Student: The target is the uncharacterized protein YdiL from Escherichia coli.

Target sequence: MNAYELQALRHIFAMTIDECATWIAQTGDSESWRQWENGKCAIPDRVVEQLLAMRQQRKKHLHAIIEKINNRIGNNTMRFFPDLTAFQRVYPDGNFIDWKIYQSVAAELYAHDLERLC

Starting binder: SELERELEEVKQNIVLFKEFYGRKFAEEAAEEKRTGGNGFKMRLLSYFLQNGLEFLEEEKADLERRIAEEEAAQ

Co-folded model of the target and the binder:
Amino acid sequence: MNAYELQALRHIFAMTIDECATWIAQTGDSESWRQWENGKCAIPDRVVEQLLAMRQQRKKHLHAIIEKINNRIGNNTMRFFPDLTAFQRVYPDGNFIDWKIYQSVAAELYAHDLERLC
Amino acid sequence: SELERELEEVKQNIVLFKEFYGRKFAEEAAEEKRTGGNGFKMRLLSYFLQNGLEFLEEEKADLERRIAEEEAAQ
Repeated sequence: MNAYELQALRHIFAMTIDECATWIAQTGDSESWRQWENGKCAIPDRVVEQLLAMRQQRKKHLHAIIEKINNRIGNNTMRFFPDLTAFQRVYPDGNFIDWKIYQSVAAELYAHDLERLC
Repeated sequence: SELERELEEVKQNIVLFKEFYGRKFAEEAAEEKRTGGNGFKMRLLSYFLQNGLEFLEEEKADLERRIAEEEAAQ
């Protein structure tokens, strides 16, 4: 994973550098994260592994929902949950990372006219 | 009535939805057992399944309420 791919995934999950430092790197060190995105320092393997796992899980859920839509099952509407509190009110055991993955899937489906958001 | 036809369509859709996501849930559970997963993938799948089912159940309840209101008004 290079610096551009790191930044691209952060944008895909709509996370700030501070949020990534807190929830992905689990250090709270936003300056190190900036240095990784600037190509000044190597990205730790544990951070790469977590981001690749998040990306793979996002892909699996996108494919499952698209398959459901292609089979005309369900309605084509998803809740967006504009903040973590809204997400946790419905899914009390959901964490910040779960919410960002969920939100990114919903946004992608809307961007392709496959789901309406509410 | 139109509302009763819509209600039967939603009931059928709930059955199909449960069958579809039941298969997806079983597939994911088998994969996590094979790979020694930590439940992360199952947790996300549960959020998507529960979200879709909740919408269909709300739609069903709304139709049932509206049918009851029509019957009470006659």

Every structure and every effect on binding here is computed rather than measured.

The first step edits the binder: K to G at position 41, N to D at position 51 and F to H at position 55. K41 touches the target's Q57 near K60, N51 hydrogen-bonds to its Y91 and Y102, and F55 lies against its T77, M78, R79 and C118. How does binding shift, if at all?

Tutor: Predicted binding shifts sharply upward, and all three edits carry forward. D51 keeps the bond to the target's Y102 and adds one to its R79 backbone, while H55 touches only its T77. Removing K41 probably relieves repulsion from the target's K60, but no edit can be credited alone.

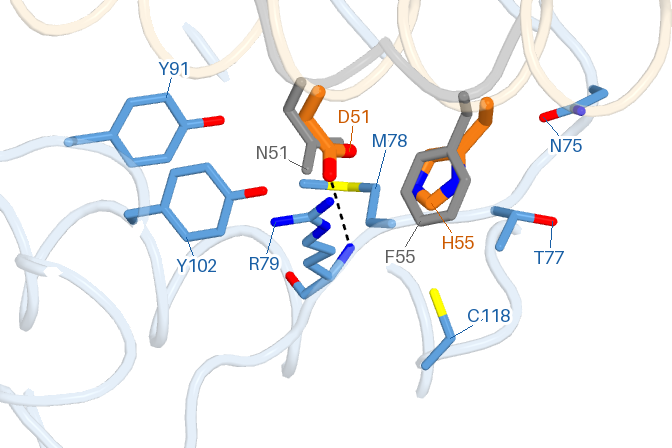
N to D at position 51 and F to H at position 55, with old side chains gray, new ones orange, and target residues including T77, R79 and Y102 blue. Each close-up shows one of several predicted models, with close polar atoms joined by dashes; the text counts only contacts that most of the models share.

Student: Rate N to K at position 13, F to R at position 40 and E to D at position 54. N13 bonds to the target's G74 backbone, F40 touches its Q57, I97 and I101, and E54 pairs with its R79.

Tutor: Neutral, the prediction suggests, so none is kept. R40 forms a salt bridge with the target's D98 and D54 retains the one with its R79, but K13 loses the backbone bond. Gains and losses may cancel.

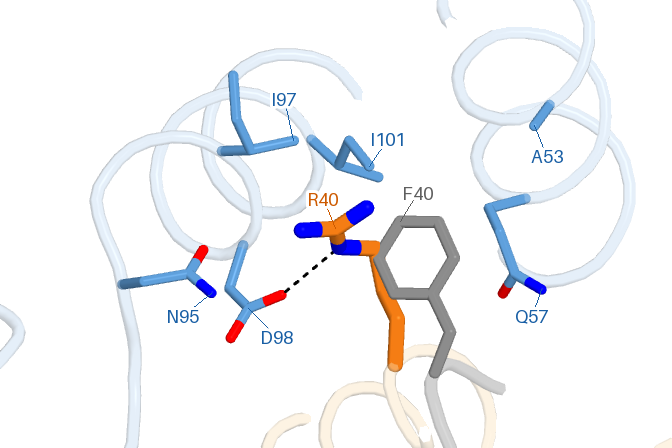
F to R at position 40, with target Q57, I97, D98 and I101.

Student: How does F to S at position 17, with D to Y at position 51 and H to N at position 55, compare with the best design so far? F17 touches the target's K68 and I73, D51 its M78, R79 and Y102, and H55 its T77.

Tutor: Its predicted affinity falls far short. Y51 rests on the target's R79 and C118 without aspartate's hydrogen bonds, while S17 and N55 hardly reach the target. Any of these losses could contribute.

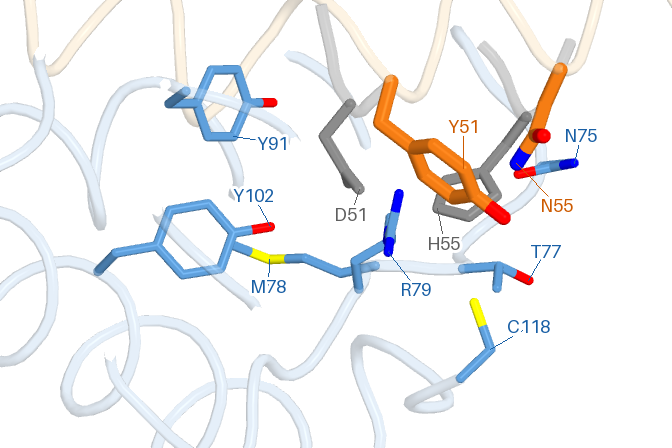
D to Y at position 51 and H to N at position 55, with target N75, R79 and C118.

Student: Does binding shift with N to A at position 13 alone, removing the amide that bonds to the target's G74?

Tutor: It shifts steeply downward in the prediction, and no reliable binding arrangement emerges. Asparagine may help anchor the first helix to that target loop, although lysine is tolerated alongside other edits.

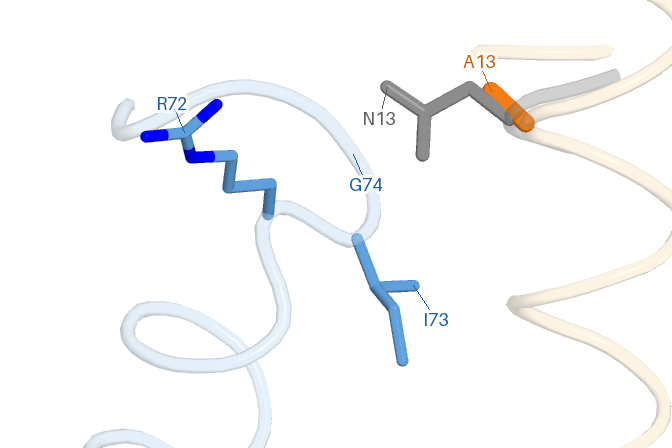
N to A at position 13, with target R72, I73 and G74.

Student: Rate F to P at position 40 with E to D at position 54. F40 contacts the target's Q57, I97 and I101, and E54 its R79.

Tutor: Slightly beneficial, by prediction, and both carry forward. P40 touches only the target's Q57, and D54 keeps the salt bridge. Proline may suit this early part of the second helix, but the contacts offer no clear explanation.

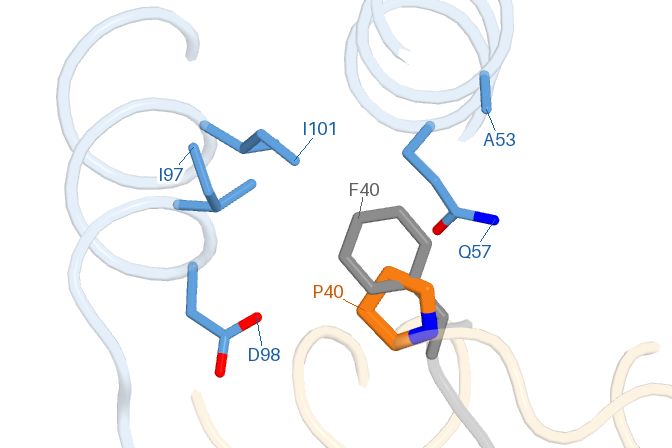
F to P at position 40, with target Q57, I97 and I101.

Student: L16 rests on the target's I73. How does L to D at position 16 compare?

Tutor: It closely matches the best design so far in predicted affinity, and leucine stays. D16 keeps that contact, which apparently needs no hydrophobic side chain.

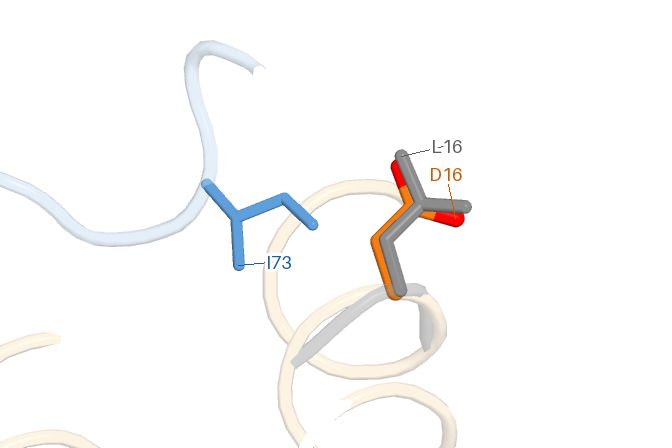
L to D at position 16, with target I73.

Student: E59 grazes the target's N75. Which way, if either, does E to Q at position 59 shift binding?

Tutor: Downward, as modelled. Q59 hydrogen-bonds to the target's N75, but other contacts go, including the binder's Q50 against the target's Y91. The cause is unclear.

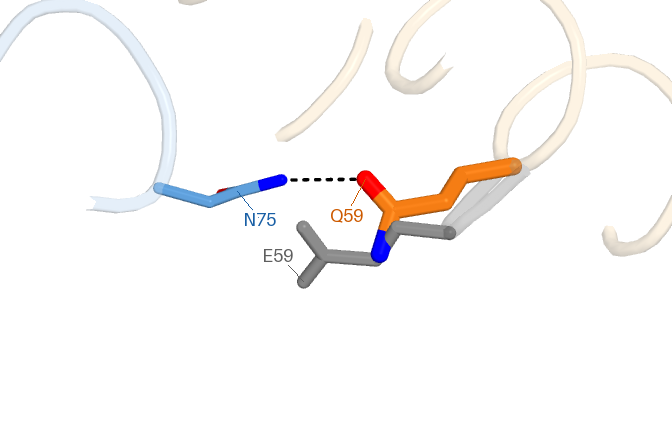
E to Q at position 59, with target N75.

Student: Rate F to L at position 17, where the ring lies against the target's K68, I73 and G74.

Tutor: It is predicted to be beneficial, and is kept. L17 touches only the target's I73. A compact hydrophobic side chain may fit beside this loop more comfortably than a ring.

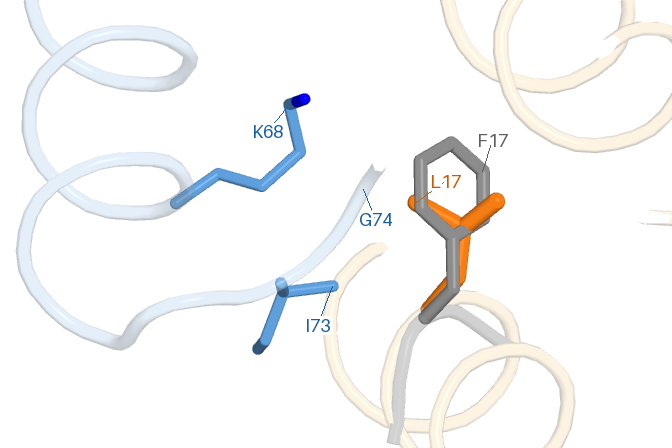
F to L at position 17, with target K68, I73 and G74.

Student: How does R to T at position 43 with Y to Q at position 47 compare? R43 pairs with the target's D98. Y47 nestles among its F87, Y91, D98 and Y102 and bonds to its D93 and G94.

Tutor: Predicted affinity falls far short, and the binder cannot be placed with confidence. Losing both a salt bridge and a well-enclosed ring probably removes an anchor, though their shares cannot be separated.

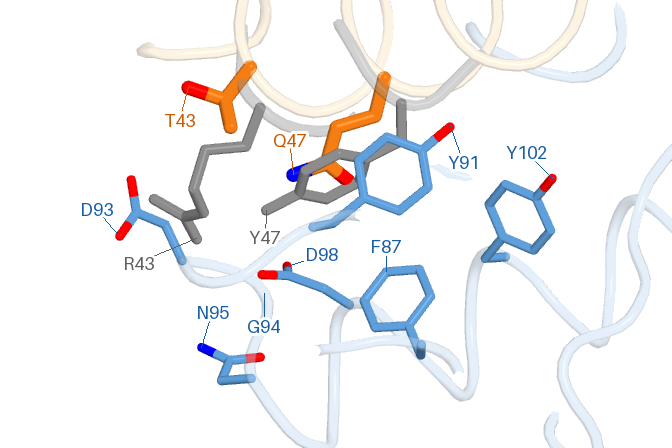
R to T at position 43 and Y to Q at position 47, with target F87, Y91, D98 and Y102.

Student: Does binding shift with E to S at position 2 and H to L at position 55? E2 has no lasting target contact, and H55 bonds to the target's T77 backbone.

Tutor: Predicted binding hardly shifts, and neither is kept. L55 lies against the target's T77, M78 and C118, so hydrophobic contact may compensate for the lost bond.

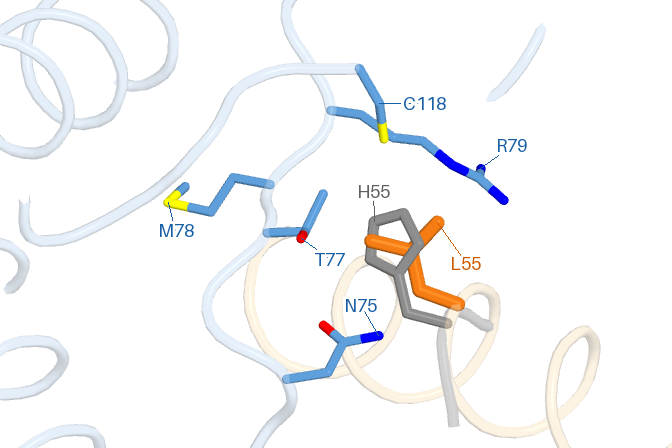
H to L at position 55, with target T77, M78 and C118.

Student: Rate N to L at position 13, L to F at position 16 and H to S at position 55. The old residues contact the target's G74, I73 and T77, respectively.

Tutor: Harmful, according to the prediction. F16 still touches the target's I73 and S55 bonds to its N75 and T77, but leucine's side chain cannot bond to its G74. That loss is a plausible cause, though this step does not isolate it.

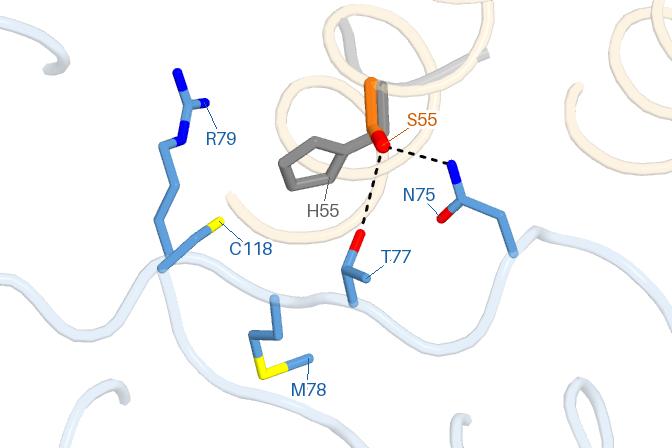
H to S at position 55, with target N75 and T77.

Student: L17 touches the target's I73. How does L to Y at position 17 compare?

Tutor: It falls short of the best design so far in computed affinity. Y17 reaches the target's K68, I73 and G74, as phenylalanine does. Both rings trail leucine, suggesting that fit matters more here than added contact.

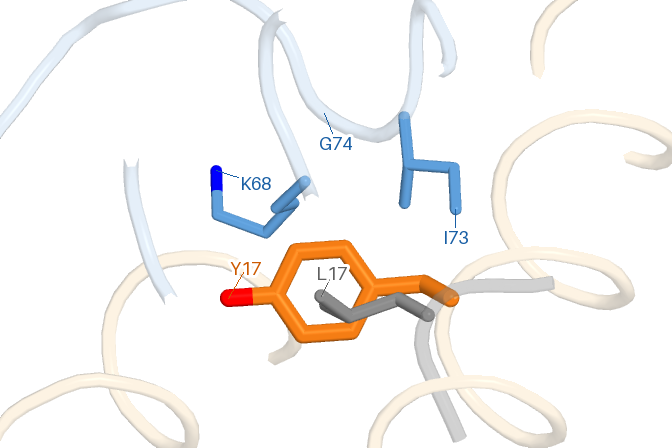
L to Y at position 17, with target K68, I73 and G74.

Student: How does binding shift with N to A at position 13, L to D at position 16 and F to W at position 20? N13 bonds to the target's G74, L16 touches its I73, and F20 covers its A64, E67, K68 and I73.

Tutor: Far downward in the prediction, leaving no dependable pose. Alanine at position 13 does this alone in an earlier step, so little can be inferred about tryptophan.

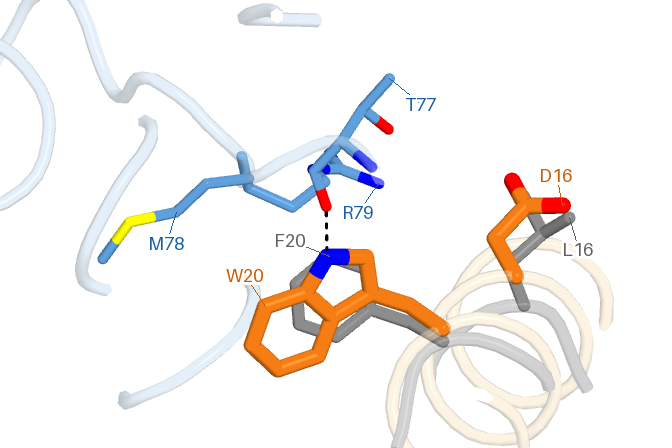
F to W at position 20 and L to D at position 16, with the old binder laid onto the new pose, and target T77, M78 and R79.

Student: Rate G to A at position 22, which makes no consistent target contact.

Tutor: A slight benefit is predicted, and it carries forward. A22 has no steady contact either. Alanine favors helices more than glycine, so it may stabilize the first helix.

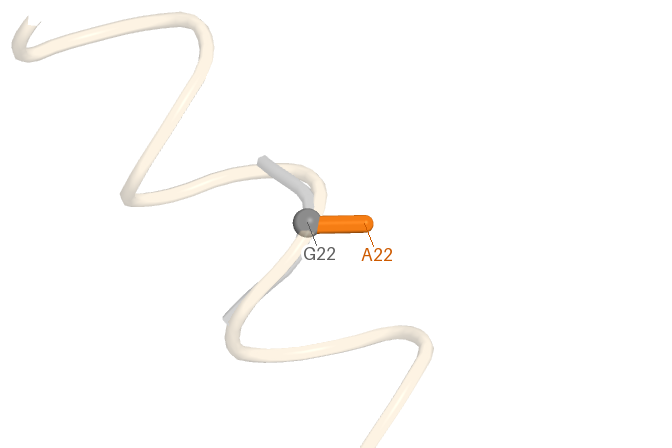
G to A at position 22, with no target residue close enough to draw.

Student: G41 just brushes the target's Q57 and H61. How does G to S at position 41 compare?

Tutor: Predicted affinity is a close match, so glycine stays. S41 hydrogen-bonds to both residues, perhaps only repaying the cost of displacing water.

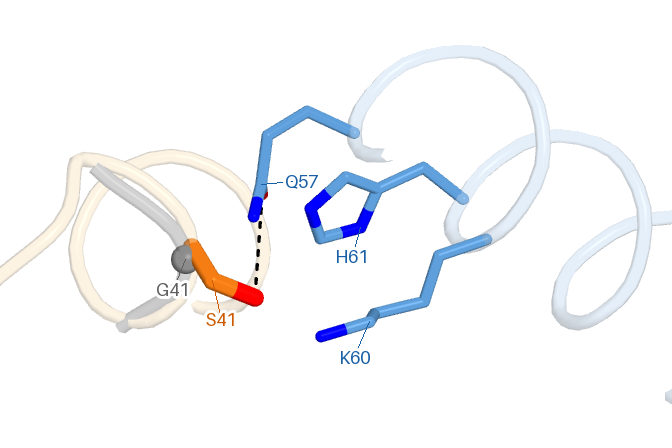
G to S at position 41, with target Q57, K60 and H61.

Student: D54 pairs with the target's R79. Does D to E at position 54 shift binding?

Tutor: No real shift is predicted, and aspartate stays. Either acid makes the salt bridge, which suggests that proline supplies the small gain in the earlier paired step.

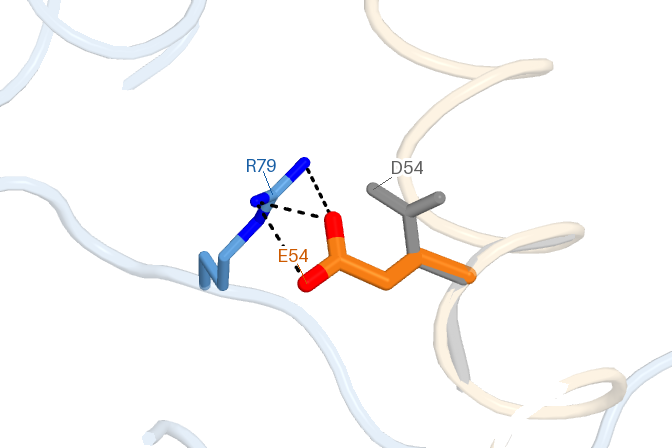
D to E at position 54, with target R79.

Student: Rate F to N at position 20 with D to N at position 54. F20 covers the target's A64, E67, K68 and I73, and D54 pairs with its R79.

Tutor: Harmful, as computed. N20 bonds to the target's E67 and touches its I73, but covers less surface. N54 loses steady contact, and the binder's D51 also loses its salt bridge to the target's R79. Reduced packing, lost charge pairing or both may be responsible.

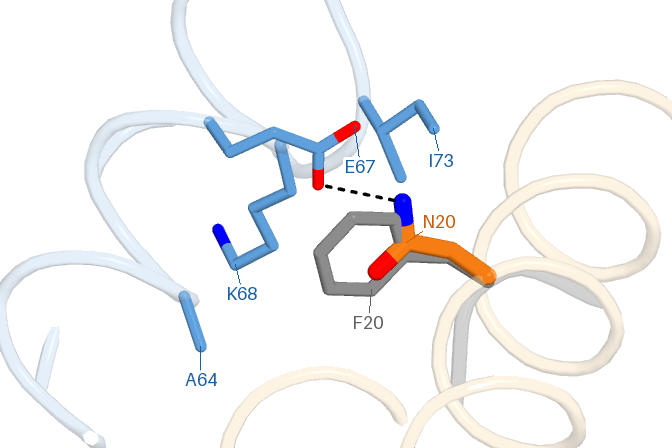
F to N at position 20, with target A64, E67, K68 and I73.

Student: How does L to R at position 16, against the target's I73, compare with the best design so far?

Tutor: It matches closely in predicted affinity and is not kept. R16 retains the contact. Tolerance of either charge suggests a partly exposed position.

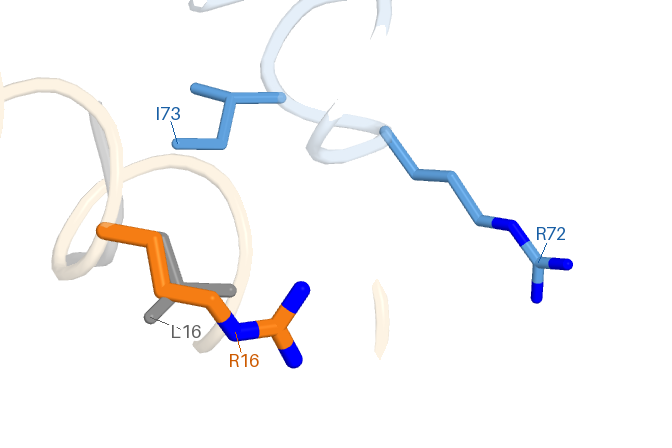
L to R at position 16, with target R72 and I73.

Student: Which design ranks highest overall?

Tutor: The one carrying L17, A22, P40, G41, D51, D54 and H55, which is predicted to bind far better than the start.

Its sequence: SELERELEEVKQNIVLLKEFYARKFAEEAAEEKRTGGNGPGMRLLSYFLQDGLDHLEEEKADLERRIAEEEAAQ

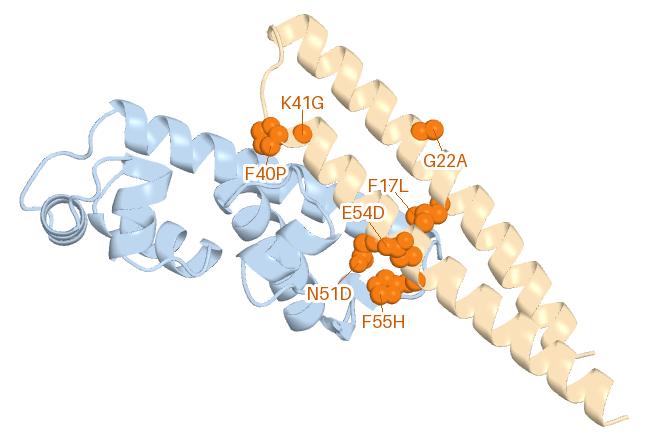
The whole final complex, with the target pale blue, the binder pale orange and side chains that differ from the start as orange spheres.

Student: What does this target want from a binder?

Tutor: The predictions favor an aromatic core on the binder's second helix. Y47 sits among the target's F87, Y91 and Y102, while the binder's R43 pairs with the target's D98. The binder's L44, L45 and F48 add hydrophobic contact around the target's H61, though no step tests them. Acids at positions 51 and 54 suit the target's R79, and histidine or leucine at 55 suits the same strand. Small, uncharged residues are favored at 41, with proline perhaps helping at 40.

On the first helix, the predictions favor asparagine at 13 for the target's G74 backbone, leucine at 17 against its I73, phenylalanine at 20 across its helix, and alanine at 22. The binder's K24 and E28 make untested salt bridges with the target's E67 and K60, while position 16 is permissive.

They argue against alanine at 13, aromatic rings at 17 and glutamine at 59. From combined edits, they also discourage lysine at 41, replacing R43 and Y47 together, and giving up F20 along with the acid at 54. An extra hydrogen bond or contact does not by itself promise better predicted binding.